# Fitting a helical minibinder to a CENP-V/GFA domain-containing protein

The site on this CENP-V/GFA domain-containing protein posed a mixed chemical problem: nonpolar side chains lay among polar and charged groups, spread across strands, loops and a short helix. Covering such a surface displaces water, which is favorable over nonpolar atoms but costly for any polar group left without a partner. All structures here were computed, and every binding outcome came from a prediction of the interface, not a measurement.

Target sequence: MADTGDLEGGCLCGAVRYRISGAMAPTGVAYCHCRTCRRSSGAPVMAWATFPAASVWLTRGVPAAHASSPKALRQFCPACGTQLFFAYTEGEPELDVSLGSLDDPTALVPAYHIWTSSRLPWFETADSLPRHADDGPDWSPYRTDP

Starting binder, 75 residues: NKAKEKQKEIEKFLKENEEEFKKAKDPSYYERFKGYKRTFLSASEMFKDDPEILYLYLKLIFMSLKALLKEVKSQ

In silico complex, binder last:
Amino acid sequence: MADTGDLEGGCLCGAVRYRISGAMAPTGVAYCHCRTCRRSSGAPVMAWATFPAASVWLTRGVPAAHASSPKALRQFCPACGTQLFFAYTEGEPELDVSLGSLDDPTALVPAYHIWTSSRLPWFETADSLPRHADDGPDWSPYRTDP
Amino acid sequence: NKAKEKQKEIEKFLKENEEEFKKAKDPSYYERFKGYKRTFLSASEMFKDDPEILYLYLKLIFMSLKALLKEVKSQ
């Protein structure tokens, strides 16, 4: 469908694709230093953009999922492993989209860091963005359960 | 059991609301609805032997569908 300003993305191998409605701005874009993001990705940090869940839909394939807590799913490509989404299955219907999976990852820019209490001490970024030791000022879609 | 109950709930939602999405002034609503319907069907098959994961996935799909219907009704 012709839709001006929509974002698109997907996994490394092309098996899973998604689209984000251009009419909806993200409610937050952040670096997450939490242990779960680190372990699930294998990277020192993940970058996420949070959207209303109805703004994001799959256009090809279906990701596999892992329940990282009783009420949270991390979704990834079953063929190539690319981490695509994070969501709570209760509360406000929101979906986090990994910035690295966007076709144009420069379209969205992180505005703050969360879970810096778990930051690896050898990894720093050269920015002056707010750093939050925990889930930050937003409702906690990134909360890591103890 | 919970996954099967959620599947029936979503099946009913899809059947009862498809025409509402079709008649929406913005045709993108029906494209998004079809996307979620396709996702529901594929996930139901992919996770049929893992009812715990399926249940959570279905909850997420249903949250998205309900939010989409609210958008359609508010236009």

The binder met the target through helices 2 and 3. Each variant was made from, and compared with, the current lead, initially the starting design. All mutations were in the binder.

## The contact faces of helices 2 and 3

With p.Phe47Lys + p.Leu56Val, predicted binding was far weaker. Phe47 on helix 2 had rested against target Ala64, and Leu56 on helix 3 against target Leu73 and Thr89. Adding charge at one nonpolar contact and shortening another could both have hurt, but no reliable pose emerged to examine.

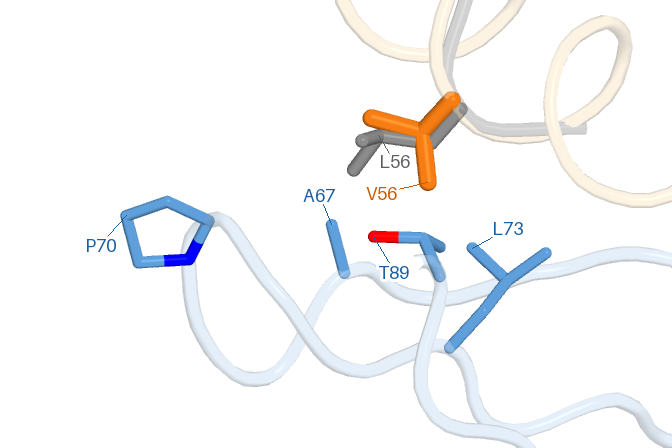
Binder p.Leu56Val near target Leu73 and Thr89, with the old side chain gray, the new one orange and target residues blue. Here and below, any dashes link polar atoms that lie close in one sampled model; only those that persist from model to model count as bonds in the text.

The mutation p.Tyr36Leu weakened predicted binding. From helix 2, Tyr36 had hydrogen-bonded to the target backbone at Ala53, Ala54 and Val56 while leaning on target Trp57. Leucine kept no stable contact, probably for lack of reach and a hydroxyl. Binder Tyr57 also lost its hydrogen bond to the backbone of target Pro63.

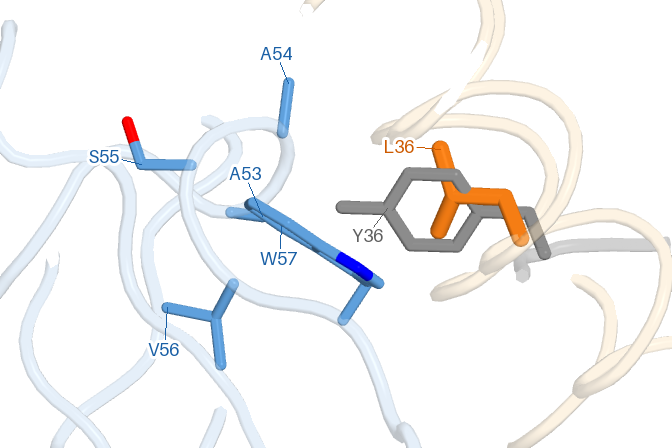
Binder p.Tyr36Leu beside target Ala53, Ala54, Val56 and Trp57.

On helix 3, p.Met63Arg left predicted binding about the same. Methionine had lain against Thr89, Glu90 and Pro93 in a target loop. Arginine still touched the latter two and hydrogen-bonded to the loop's backbone at Thr89, Gly91 and Glu92. Those bonds may only have repaid the cost of taking water from a charged group.

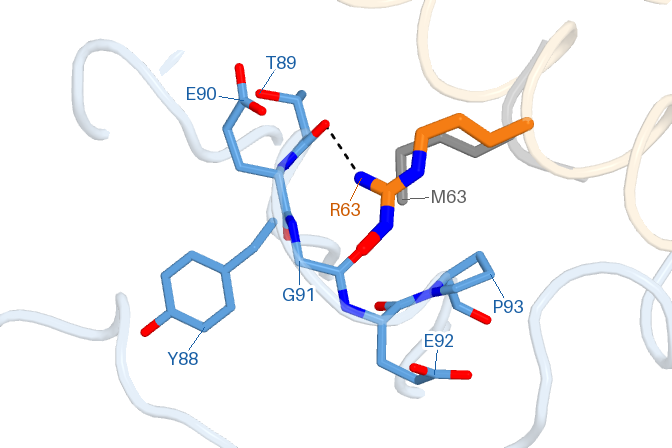
Binder p.Met63Arg along the target stretch from Tyr88 to Pro93.

Combining p.Glu31Met + p.Leu60Asn made predicted binding much weaker, and the complex could not be modelled with confidence. Glu31 on helix 2 had only grazed target Trp57, whereas Leu60 on helix 3 had sat against target Ala87. A polar amide at that nonpolar contact seemed the likelier problem, though neither mutation was tested alone.

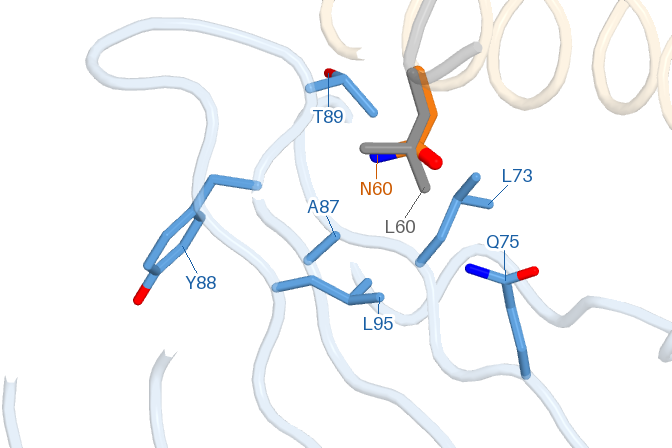
Binder p.Leu60Asn among target Leu73, Ala87 and Thr89.

Predicted binding was weaker with p.Leu56Phe. The ring kept leucine's contact with target Leu73 but exchanged target Thr89 for target Ala67. Although binder Tyr57 gained packing against target Pro63, binder Lys59 lost both its contact with target Thr89 and its salt bridge to target Glu90. The larger side chain apparently disturbed the fit along that loop.

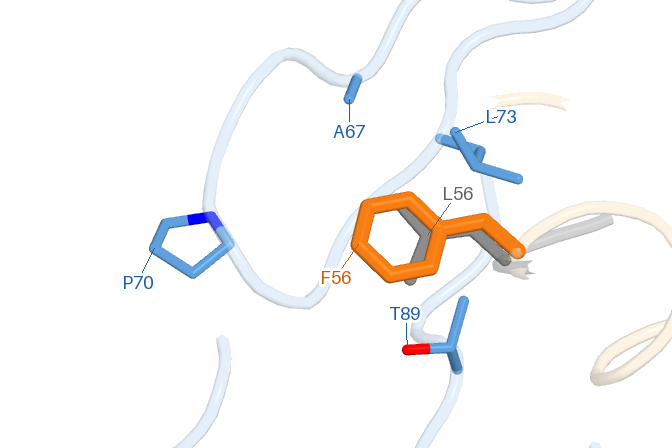
Binder p.Leu56Phe with target Ala67, Leu73 and Thr89.

The helix 2 variant p.Ala43Glu had far weaker predicted binding. Alanine had scarcely reached target Val62; glutamate pressed against it, and binder Tyr36 added contact with target Ala54. These gains did not explain the result. One possibility was that the carboxylate lost water beside a valine that could offer it no polar partner.

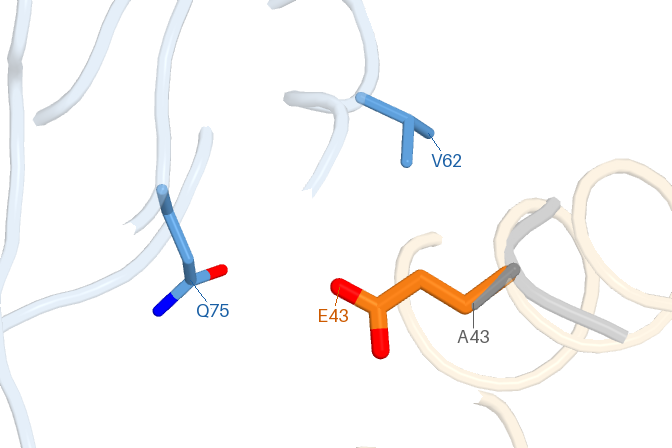
Binder p.Ala43Glu near target Val62 and Gln75.

## The target's short helix and Thr89 loop

For p.Arg32Lys + p.Lys59Tyr, predicted binding was weaker. On helix 2, Lys32 stayed against target Trp57 but lacked arginine's hydrogen bond to the backbone of target Ala54. On helix 3, Tyr59 touched target Thr89 and Glu90 and bonded to the backbone of target Gly91, but the salt bridge disappeared. Binder Met63 also lost target Thr89 and Glu90, so several losses could have contributed.

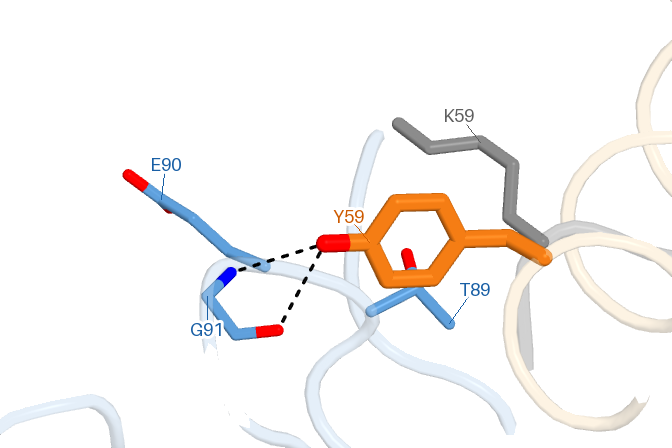
Binder p.Lys59Tyr beside target Thr89, Glu90 and Gly91.

Introducing p.Ser64Leu on helix 3 gave weaker predicted binding. Serine had fitted against target Ala53, while leucine merely brushed target Ala53 and Ala54. The extra nonpolar surface formed no close contact, suggesting that a small residue suited this spot.

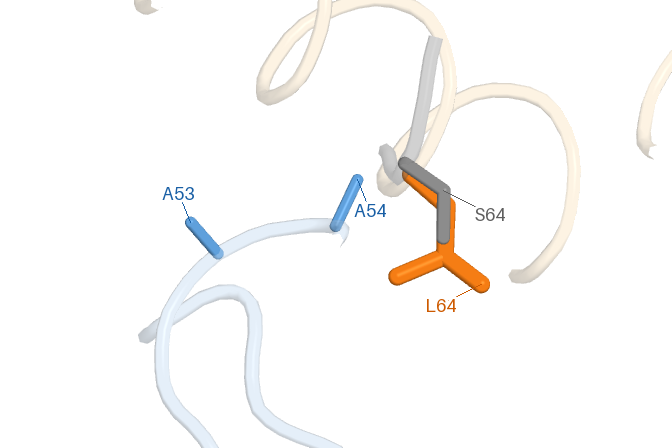
Binder p.Ser64Leu facing target Ala53 and Ala54.

The pair p.Met63His + p.Leu68Gln greatly weakened predicted binding. Of methionine's three target partners, histidine retained only Pro93, and binder Lys59 lost target Thr89. Further along helix 3, Gln68 preserved leucine's contact with target Ala54 and added a hydrogen bond to its backbone. Poorer coverage of the loop was a plausible cause, but a cost from the polar glutamine could not be excluded.

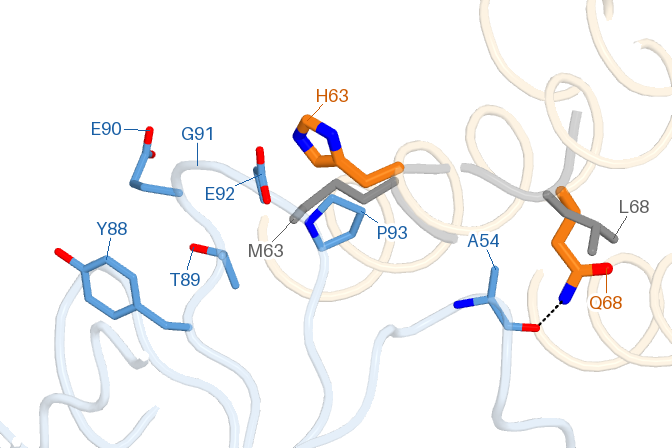
Binder p.Met63His + p.Leu68Gln with target Ala54, Thr89, Glu90 and Pro93.

## The target's strands and their neighbors

With p.Glu18Tyr + p.Ile53Leu, predicted binding was stronger, and this variant became the current lead. Position 18 on helix 1 made no lasting target contact in either form. On helix 3, Ile53 had skimmed target Ala65 and Ala67, whereas leucine settled onto that Ala65, perhaps because it branches farther from the backbone. The two mutations were not separated, and the gain came despite binder Tyr57 losing its bond to target Pro63.

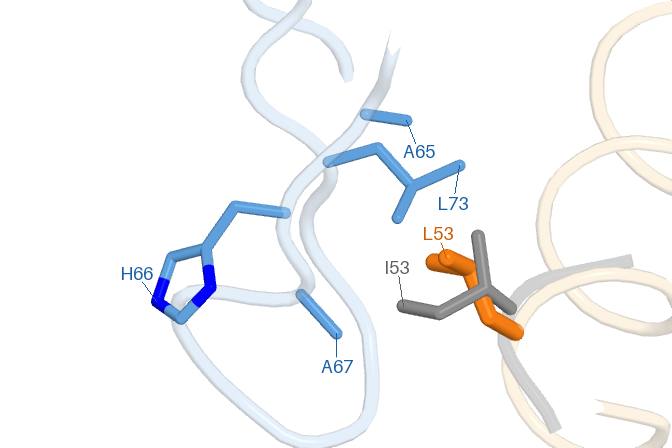
Binder p.Ile53Leu near target Ala65, Ala67 and Leu73.

Predicted binding became much weaker with p.Tyr36Val + p.Ser64Tyr. Val36 lost tyrosine's backbone hydrogen bonds and its contact with target Trp57, as leucine had. Tyr64 still met target Ala53 and also reached target Leu95, but any benefit there was apparently outweighed.

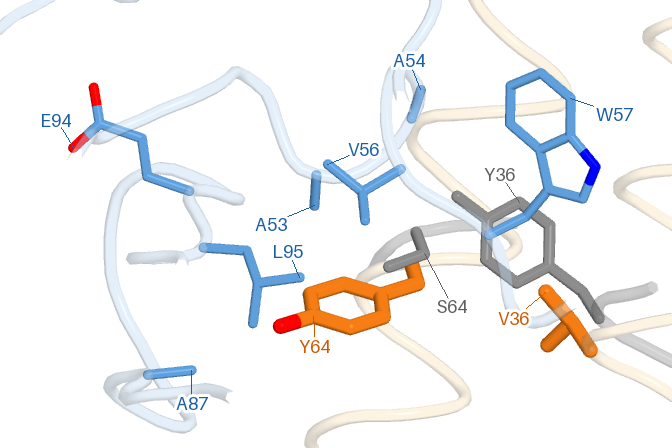
Binder p.Tyr36Val + p.Ser64Tyr with target Ala53, Val56, Trp57 and Leu95.

The variant p.Arg32Lys + p.Phe47Leu showed weaker predicted binding. This time Lys32 kept arginine's contacts and added a hydrogen bond to target Ser21. Leu47 lost the ring's hold on target Ala64, and binder Met46 switched to that alanine from target Val62. Binder Tyr36 also lost its bond to target Ala54 and its contact with target Trp57. Either mutation could have driven this rearrangement.

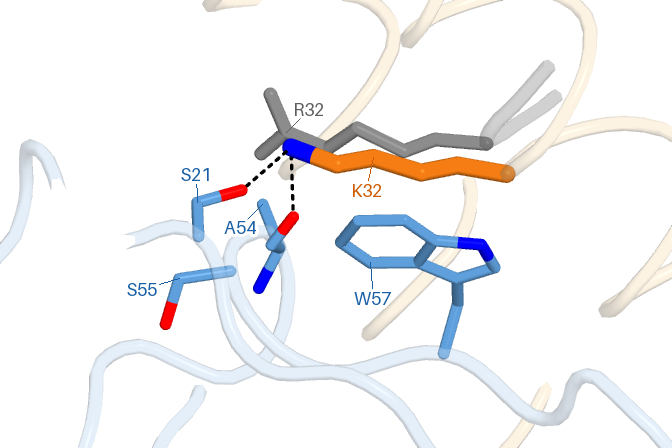
Binder p.Arg32Lys among target Ser21, Ala54 and Trp57.

## Helix 2 along target Trp57 to Val62

The single mutation p.Ser42Ile strengthened predicted binding and was carried into the current lead. Both side chains touched target Val62, but isoleucine offered a hydrocarbon surface in place of a hydroxyl, probably a better match for valine. Binder Tyr57 also regained its hydrogen bond to the backbone of target Pro63.

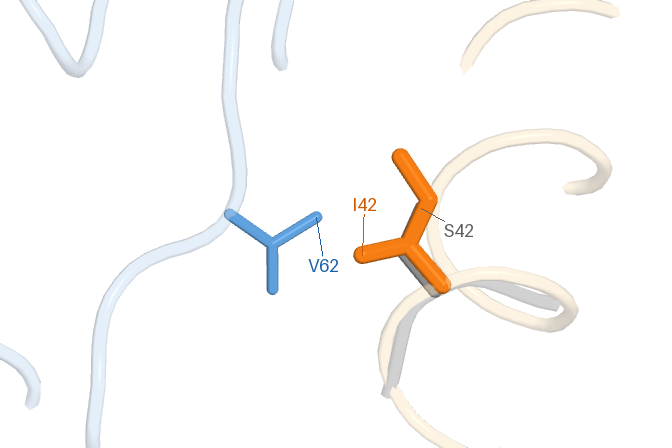
Binder p.Ser42Ile next to target Val62.

After p.Ile42Trp + p.Met46Ile, predicted binding was far weaker. Both positions still touched target Val62, and the only lost contact was binder Tyr36's packing against target Val56, which hardly explained so large a change. The bulky indole or the stiffer, branched Ile46 may have fitted poorly.

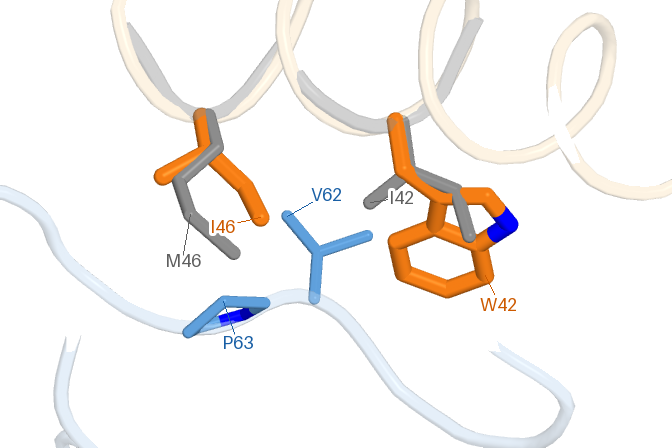
Binder p.Ile42Trp + p.Met46Ile beside target Val62 and Pro63.

Pairing p.Tyr36Phe + p.Met63Arg produced much weaker predicted binding. The binder shifted, neither new side chain held a stable contact, and binder Tyr57, Ser64 and Ala67 lost target Leu73, Ala53 and Pro93, respectively. Since Arg63 alone had been tolerated in the starting design, suspicion fell on phenylalanine, which lacks the hydroxyl that bonded to the target backbone. A joint effect remained possible.

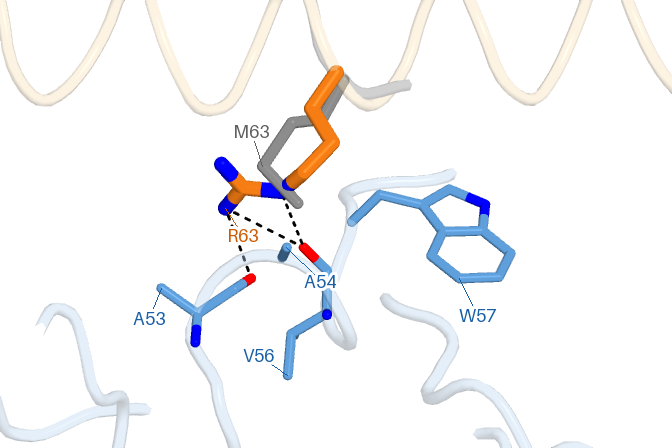
Binder p.Met63Arg, with the old binder overlaid on the new pose and target Ala53, Ala54, Val56 and Trp57 drawn.

Predicted binding was stronger with p.Gly35Ser + p.Glu71Leu, and both entered the current lead. Gly35 had hardly touched target Trp57 and Leu58; serine rested on the former and hydrogen-bonded to the latter's backbone. Nearby, binder Glu31 and Arg32 gained hydrogen bonds to target Trp57 and Ser21, respectively, though some packing elsewhere was lost. Position 71 on helix 3 only brushed target Ala54 before and after. The contacts pointed toward serine, which may also have steadied the helix, but its effect was not isolated.

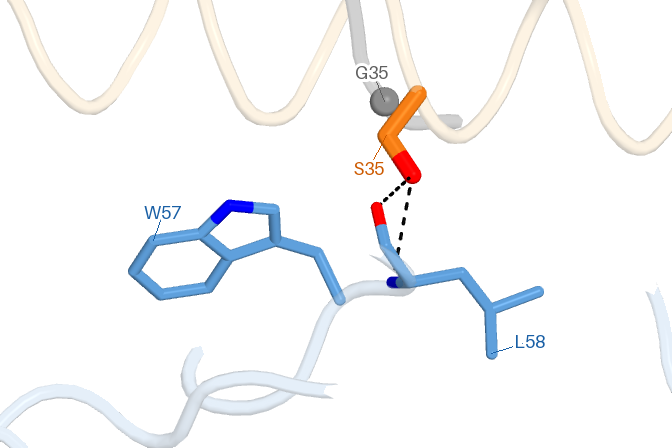
Binder p.Gly35Ser against target Trp57 and Leu58.

The combination p.Ser35Tyr + p.Leu53Tyr made predicted binding far weaker and yielded no trustworthy pose. Ser35 had fitted against target Trp57 and Leu58, and Leu53 against target Ala65. A large ring might have crowded either site, but there were no dependable new contacts to confirm this.

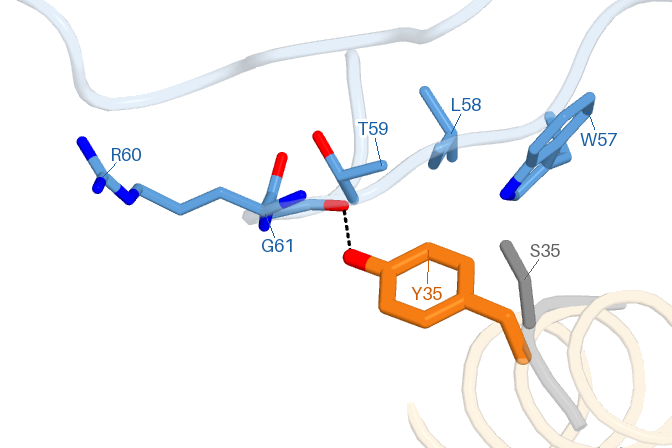
Binder p.Ser35Tyr near the target stretch from Trp57 to Gly61.

## What the interface asked of a binder

The best design carried p.Glu18Tyr + p.Gly35Ser + p.Ser42Ile + p.Ile53Leu + p.Glu71Leu. Its predicted binding was far stronger than the starting design's, and its interface was modelled with confidence.

Final binder: NKAKEKQKEIEKFLKENYEEFKKAKDPSYYERFKSYKRTFLIASEMFKDDPELLYLYLKLIFMSLKALLKLVKSQ

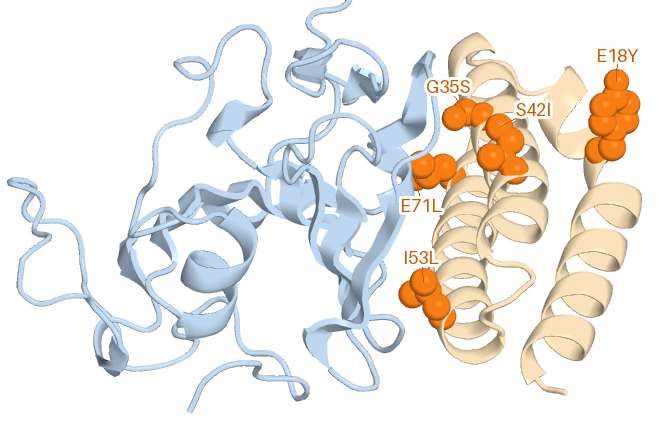
The final complex, with the target pale blue, the binder pale orange and side chains that differ from the start as orange spheres.

On binder helix 2, the predictions favored hydrogen-bond donors facing the target backbone from Ala53 to Leu58: most clearly Tyr36, alongside Arg32 and a small Ser35. Further along, they favored nonpolar Ile42, Met46 and Phe47 over target Val62 and Ala64.

On helix 3, the favored design laid Leu53, Leu56, Tyr57 and Leu60 across target Ala65, Leu73 and Ala87, with the tyrosine also bonding to target Pro63 and Gln75. Binder Lys59 paired with target Glu90, and a long, flexible side chain at binder position 63 covered the same loop.

The predictions argued against charge at binder position 43, extra bulk at 56 or 64, and replacing Tyr36. Less certainly, because the mutations came in pairs, they disfavored large rings at 35, 42 and 53 and polar side chains at 47 and 60.